Designing a nanobody against a Variovorax Imm45 family immunity protein

A helical tryptophan was the most distinctive residue of this site on the target, an Imm45 family immunity protein from an unclassified Variovorax. Near it lay a short strand and loops bearing methionine and phenylalanine. All structures and binding outcomes here were computed from modelled interfaces, and none was measured.

Target sequence (possibly one domain): MEFWKKLNDYSNEYVKCGAVLRVPSVEKNRENWYREDIVDLMVFYAGAAFKDAACGLICISGHKAGRINATFPLESGDGNGNGLRRDWLISNWNRWVYMEGDINDVWIRDPEPVQSMPSVFLEKRD

Starting nanobody: EVQLVESGGGLVQPGGSLRLSCAASGGTFSFTVIGWFRQAPGKEREFVAAINRFSGNTAYADSVKGRFTISADNSKNTAYLQMNSLKPEDTAVYYCAKLGAKGYDDWGQGTLVTVSS

Computed backbone of the complex, before any changes:
């Protein structure tokens, strides 16, 4: 229940790599969106491939899964490639990510382990 | 550093069309957003259009919506501005730039578009 919160309500200074942003891809200011109109974007370290980038967003849902959505400048990062400044992301959302979107419709969850695993991967030691 | 070079400007009659190109060369092509701007004599440079070259997401100034279309061809490291239904008010030097941390930077030299009868 508490996994998703609005990005505007996210209290951490940095959004860690592996965190997921849930973003409507259609009409702003709706109360509800269908699954097909939602895009999930994961924060990833872009600096390994792009020397003048810090983190970026990569799509992890739908037909664009695996495609880069944006790379962000070095100023947007934590200096170590581990996270994206929350306030920078919010202030720059419309110029960089969804130019006619609404930042108030963006939700975030922290990184989490895969919930379902093949039986050969044990969750804890006896 | 990225170098941006505009081309495709010229003289055209009102109602005509032109396609501008913004070719990127040099450096690493990691930038996300390319924008087009224009400046008429005696006026401030104004925003025309922008594209996120990864997602295809776009924005336009109200004065050009429905007439201008921005696009990108990443295989050629080139952005395009298709300008249709041109008006004398569109006469300006057109510039492209990439979006950096503190705003648009790495501006091209500009290409002149003149719309006159």
């Amino acid at each position: 229940m508490e996994f998703w919160k609005k990005l505007n309500d996210y209290s951490n200074e940095y959004v860690k790599c592996g965190a997921v942003l849930r973003v409507p891809s259609v009409e702003k200011n709706r109360e509800n969106w269908y699954r097909e109109d939602i895009v999930d974007l994961m924060v990833f370290y872009a600096g390994a491939a792009f020397k003048d980038a810090a983190c970026g967003l990569i799509c992890i849902s739908g037909h664009k899964a695996g495609r880069i959505n944006a790379t962000f400048p070095l100023e947007s990062g934590d200096g170590n490639g581990n996270g994206l400044r929350r306030d920078w992301l919010i202030s720059n959302w419309n110029r960089w990510v969804y130019m006619e979107g609404d930042i108030n419709d963006v939700w975030i969850r922290d990184p989490e382990p895969v919930q379902s695993m093949p039986s050969v991967f044990l969750e804890k030691r006896d | 550093e990225v170098q941006l070079v505009e081309s495709g400007g010229g003289l055209v009659q009102p109602g005509g069309s032109l396609r501008l190109s913004c070719a990127a060369s040099g450096g690493t092509f990691s930038f996300t957003v390319i924008g087009w701007f224009r400046q008429a004599p005696g006026k401030e440079r104004e925003f025309v259009a922008a594209i996120n070259r990864f997602s295809g997401n776009t924005a336009y100034a109200d004065s050009v919506k429905g007439r201008f279309t921005i696009s990108a061809d990443n295989s050629k490291n080139t952005a395009y501005l298709q300008m249709n239904s041109l008006k004398p008010e569109d006469t300006a030097v057109y510039y492209c730039a990439k979006l950096g941390a503190k705003g648009y930077d790495d501006w091209g030299q500009g290409t002149l578009v003149t719309v006159s009868s």

Numbering runs sequentially along each chain rather than following an antibody scheme. Changes always refer to the binder, and each variant was built on and compared with the incumbent, the best design so far.

1. With A59L, the binder's hold on the target was predicted to tighten. In CDR2, alanine had touched only target M99, whereas leucine also reached target E100. The longer hydrophobic side chain probably covered the methionine better, although some CDR1 contacts shifted too. A59L was carried forward.

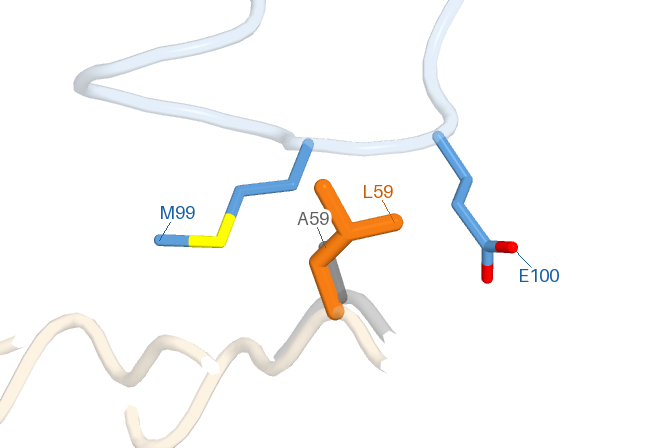
A59L beside target M99 and E100, with the old side chain gray, the new one orange and target residues blue. Only one of the repeated predictions is pictured each time, with dashes for its possible hydrogen bonds; only those that persist from model to model count as bonds in the text.

2. N52H made the binder far less potent in the prediction, and no reliable pose emerged. This CDR2 asparagine had hydrogen-bonded to the backbone of target N69 and W96. Backbone partners demand precise geometry, which a bulkier, rigid imidazole probably could not supply.

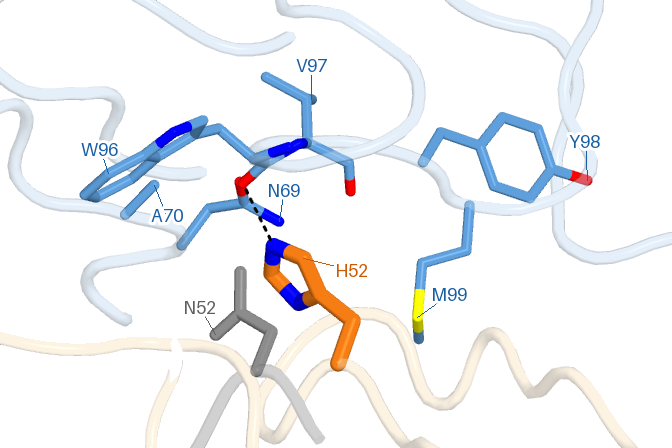
N52H among target N69, W96 and V97.

3. The F54L and L99E variant performed far worse than the incumbent in the model, with no dependable placement. Binder F54 in CDR2 had rested against target I68, N69 and T71, and binder L99 in CDR3 against target R95 and W96. Losing an aromatic ring or putting a charge against the tryptophan could each have been costly.

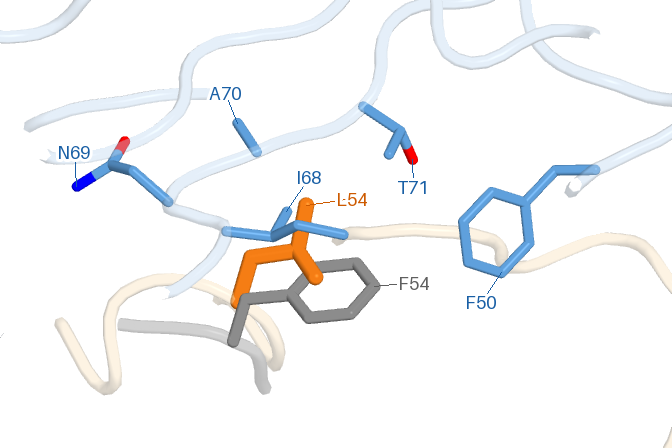
F54L near target I68, N69 and T71, with the variant overlaid on the earlier pose.

4. With F29Y and S55N, the predicted hold tightened. In CDR1, tyrosine kept the contact with target D52 and added target K51. In CDR2, serine had only grazed the surface, while asparagine hydrogen-bonded to the target's N69 side chain and its backbone at N69 and V97. These gains apparently outweighed a lost salt bridge between binder K65 and target E100. Both changes were kept, their separate shares unresolved.

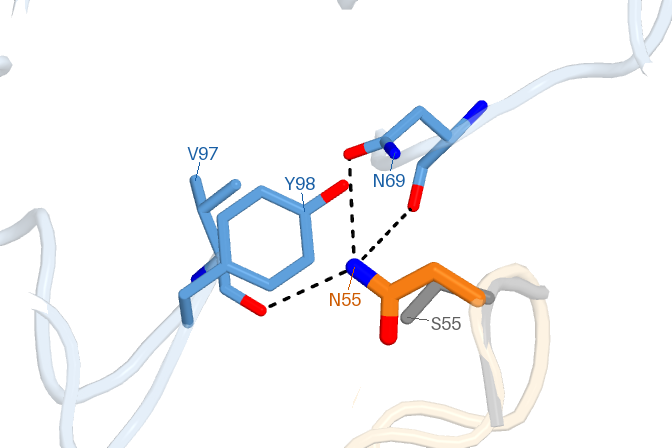
S55N beside target N69, V97 and Y98.

5. T28Q and K102E left the binder about equally potent, by prediction. CDR1 residue 28 bonded to target K51 backbone to backbone, which either side chain could allow. In CDR3, K102 had no stable contact, and glutamate merely brushed target R95 without forming a salt bridge. The incumbent stayed.

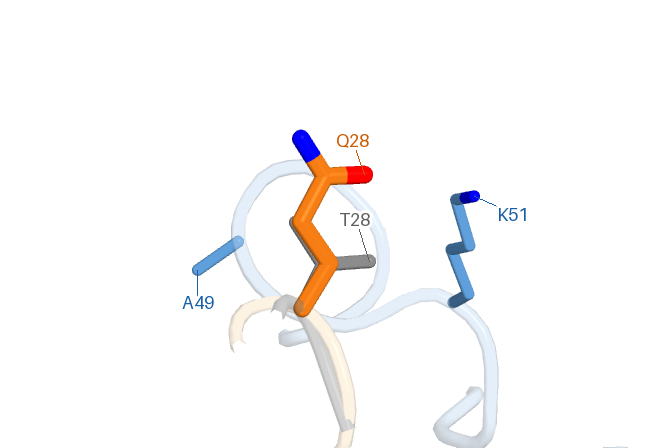
T28Q next to target A49 and K51.

6. The variant carrying Y29F, A50R and F54G fared far worse in the model and could not be placed convincingly. Arginine put a long, charged side chain where CDR2's small A50 had met target M99, and glycine removed the ring lying against target I68 and N69. Either seemed a likelier cause than Y29F, since earlier designs had bound with phenylalanine there in the model.

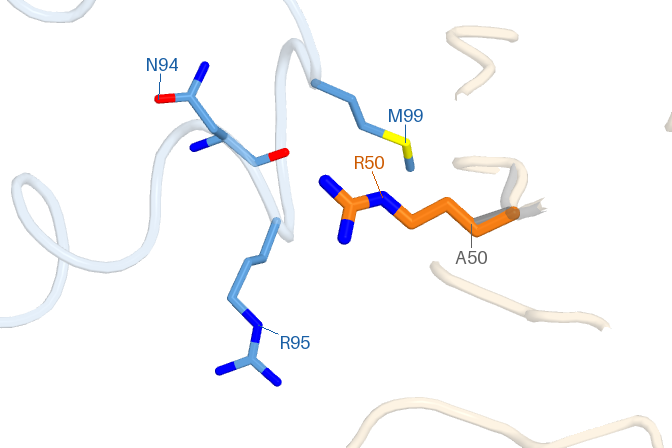
A50R near target N94, R95 and M99, with the variant overlaid on the earlier pose.

7. Given T28S, Y29L and N57S, the hold was expected to loosen greatly. Binder residues 28 and 29 lost their contacts around target K51 and D52, and binder S30 lost hydrogen bonds to the target's D52 backbone and T71. In CDR2, S57 kept asparagine's contact with target Y98 and its bond to the backbone of target M99. That pointed to CDR1 as the trouble.

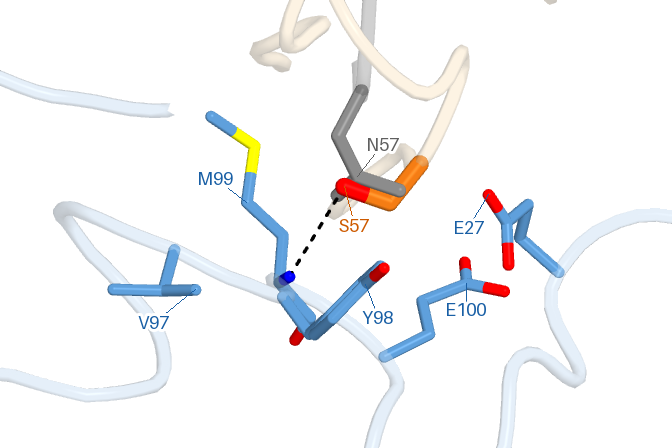
N57S beside target Y98, M99 and E100.

8. N52Y rendered the binder far less potent by prediction, leaving no trustworthy pose. Like histidine, tyrosine can form hydrogen bonds, but its ring was probably too large to replace the compact amide bridging the backbone of target N69 and W96.

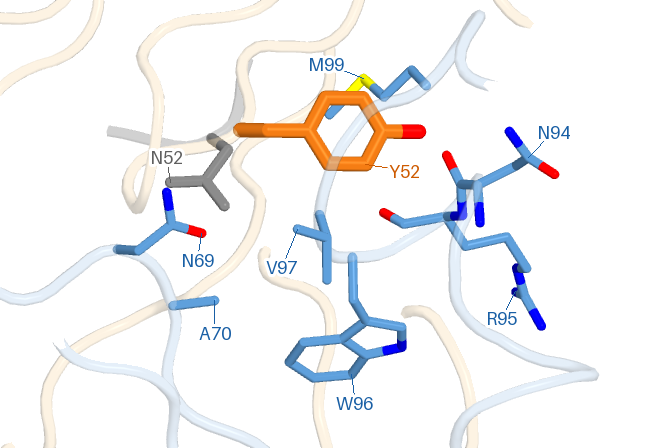
N52Y among target N69, W96 and V97, with the variant overlaid on the earlier pose.

9. The T28Q, I34M and N57S variant performed better than the incumbent in the model. Binder Q28 kept the backbone bond to target K51 but not the packing, and S57 preserved the contacts with target Y98 and M99. CDR1 residue 34 had no lasting target contact before or after, and binder F54 drew away from target T71. The contacts did not explain the gain. All three changes were carried forward.

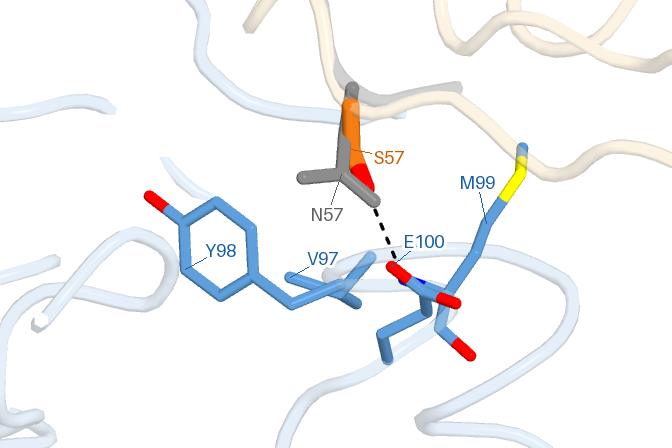
N57S with target V97, Y98, M99 and E100.

10. With Y29L and V33Q, the predicted hold loosened sharply. In CDR1, glutamine gained a bond to the backbone of target R95 but gave up valine's contact with target W96. Leucine again failed to engage target K51 and D52, and the bonds made by binder Q28 and S30 were lost or rearranged. The repeat suggested that position 29 needed an aromatic ring, though V33Q may also have hurt.

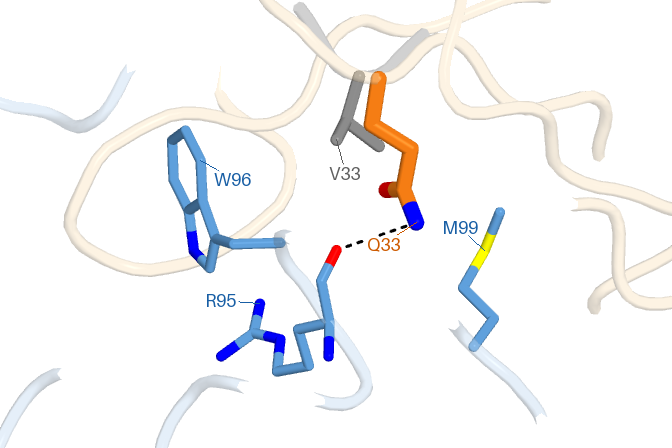
V33Q beside target R95, W96 and M99.

11. T32L and F54L were predicted to make the binder much less potent. In CDR1, L32 still touched target A70 and W96 but lacked the hydroxyl that had bonded to target T71's side chain and backbone. Binder L54 traded target F50 for A70, and other CDR1 contacts fell away. Hydrophobic contact alone apparently could not replace the hydroxyl, the ring or both.

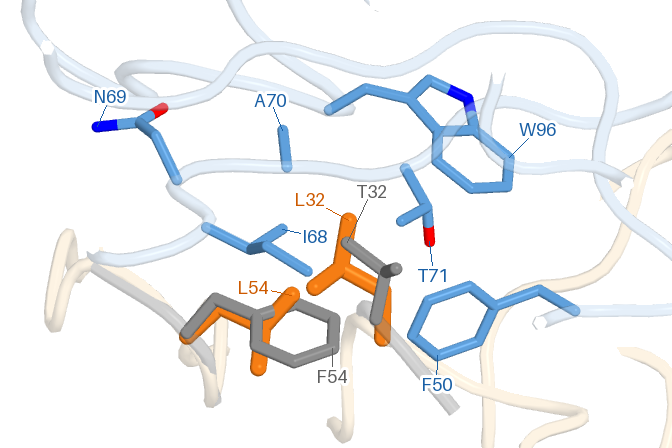
T32L and F54L among target F50, I68, N69, A70, T71 and W96.

12. The L99P variant did far worse than the incumbent in the model. Proline still met target W96 but lost target R95, and binder A101 left target P73. New bonds from the backbone of binder G100 and A101 to target R95 did not compensate. Proline probably reshaped CDR3 while offering less reach than leucine.

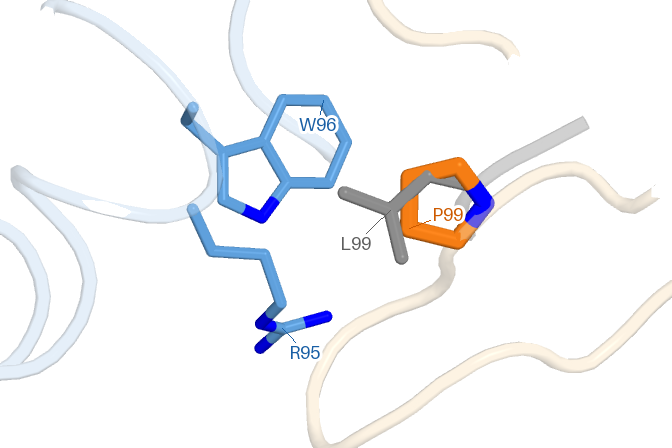
L99P against target R95 and W96.

13. With T32I and F54D, the hold was predicted to loosen greatly, and no credible pose remained. Isoleucine kept threonine's branching but could not make its side-chain bonds to target T71. Aspartate brought a charge to the greasy patch at target F50 and I68. Either could account for the result.

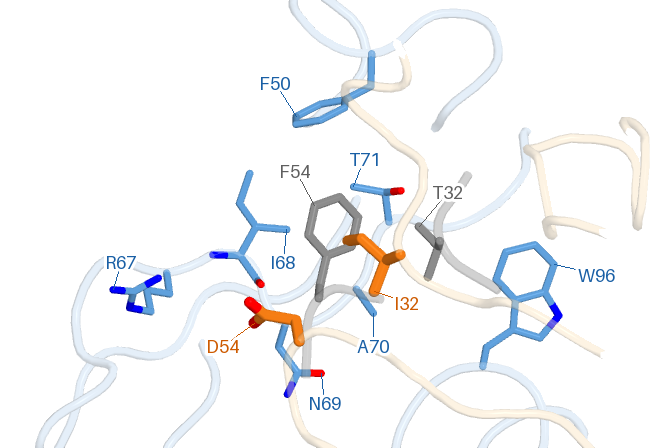
T32I and F54D near target F50, I68, T71 and W96.

14. N55S left the binder less potent in the prediction. Serine only skimmed target N69, V97 and Y98, presumably too short to make the amide's hydrogen bonds. This lone reversion showed that asparagine contributed in its own right.

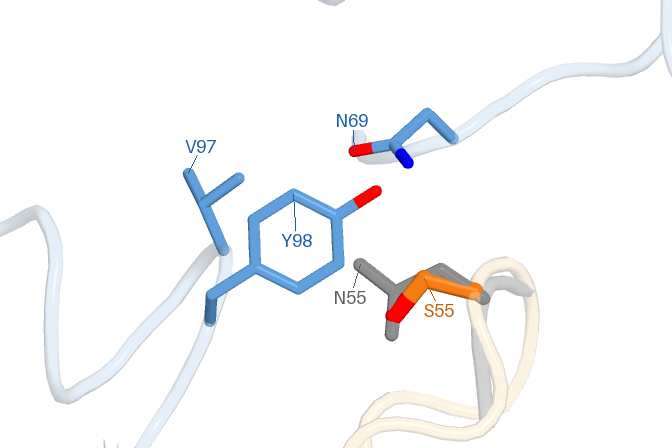
N55S beside target N69, V97 and Y98.

15. The N55T variant performed worse than the incumbent in the model. Threonine still lay against target N69 and Y98 and bonded to the backbone of target V97, but the hydrogen bonds to N69 vanished. Asparagine's advantage seemed to lie in reaching both partners.

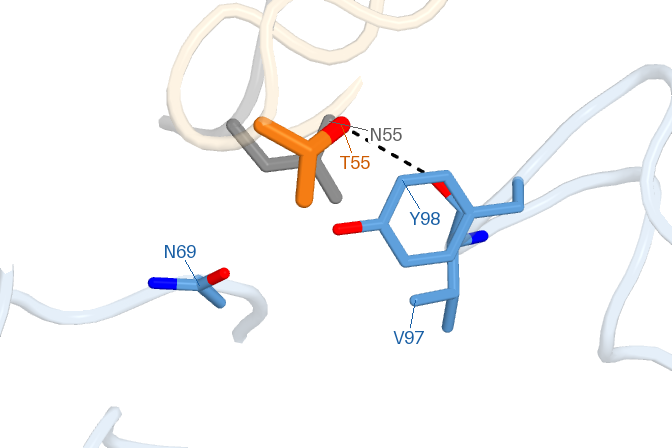
N55T beside target N69, V97 and Y98.

16. With L99T and A101V, the predicted hold loosened considerably. Like proline, threonine kept target W96 and lost target R95. Valine, though larger than alanine, made only faint contact with target P73 and E75, perhaps because its branching hindered CDR3's approach. The two effects could not be separated.

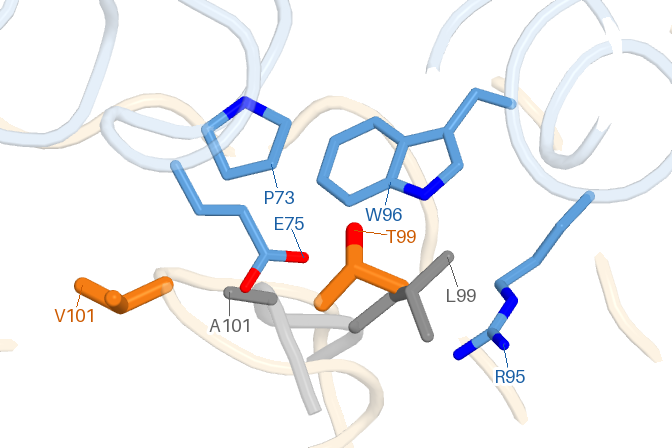
L99T and A101V near target P73, E75, R95 and W96.

17. F31Y and G100W made the binder far less potent by prediction, with no reliable pose. Binder F31 in CDR1 had only brushed target D52, and G100 in CDR3 had done the same with target W96. An indole may have clashed there or denied the loop a conformation open to glycine, although F31Y could not be excluded.

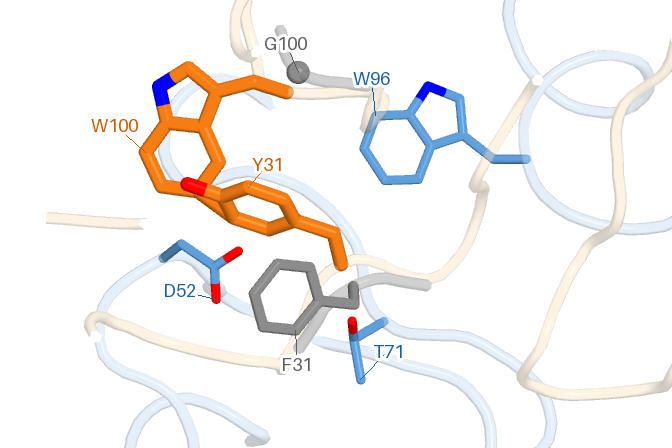
F31Y and G100W near target D52, T71 and W96, with the variant overlaid on the earlier pose.

Variant 9 was the best overall. It carried T28Q, F29Y, I34M, S55N, N57S and A59L, had a confidently modelled interface, and was predicted to bind far better than the start.

Final nanobody: EVQLVESGGGLVQPGGSLRLSCAASGGQYSFTVMGWFRQAPGKEREFVAAINRFNGSTLYADSVKGRFTISADNSKNTAYLQMNSLKPEDTAVYYCAKLGAKGYDDWGQGTLVTVSS

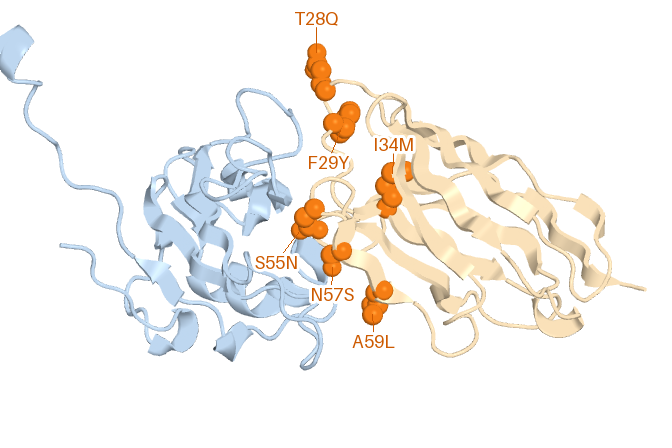
The final complex, with the target pale blue, the binder pale orange and side chains differing from the start as orange spheres.

The predictions favored hydrophobic cover for target W96 and M99, supplied by binder V33, A50, L59 and L99, with compact polar side chains along the target's N69 to T71 strand. The clearest evidence came from single changes, which favored asparagine at binder positions 52 and 55 and leucine at 59 and 99. Combined changes suggested keeping a hydroxyl at binder 32 for target T71, an aromatic ring at 29 for target K51 and D52, and another at 54 for target F50 and I68. Binder S30 and K98 also engaged target D52, but were never varied.

The models argued against rings at binder 52, shorter side chains at 55 and proline at 99. Less directly, they discouraged charges at 50, 54 or 99 and extra bulk at 100 or 101.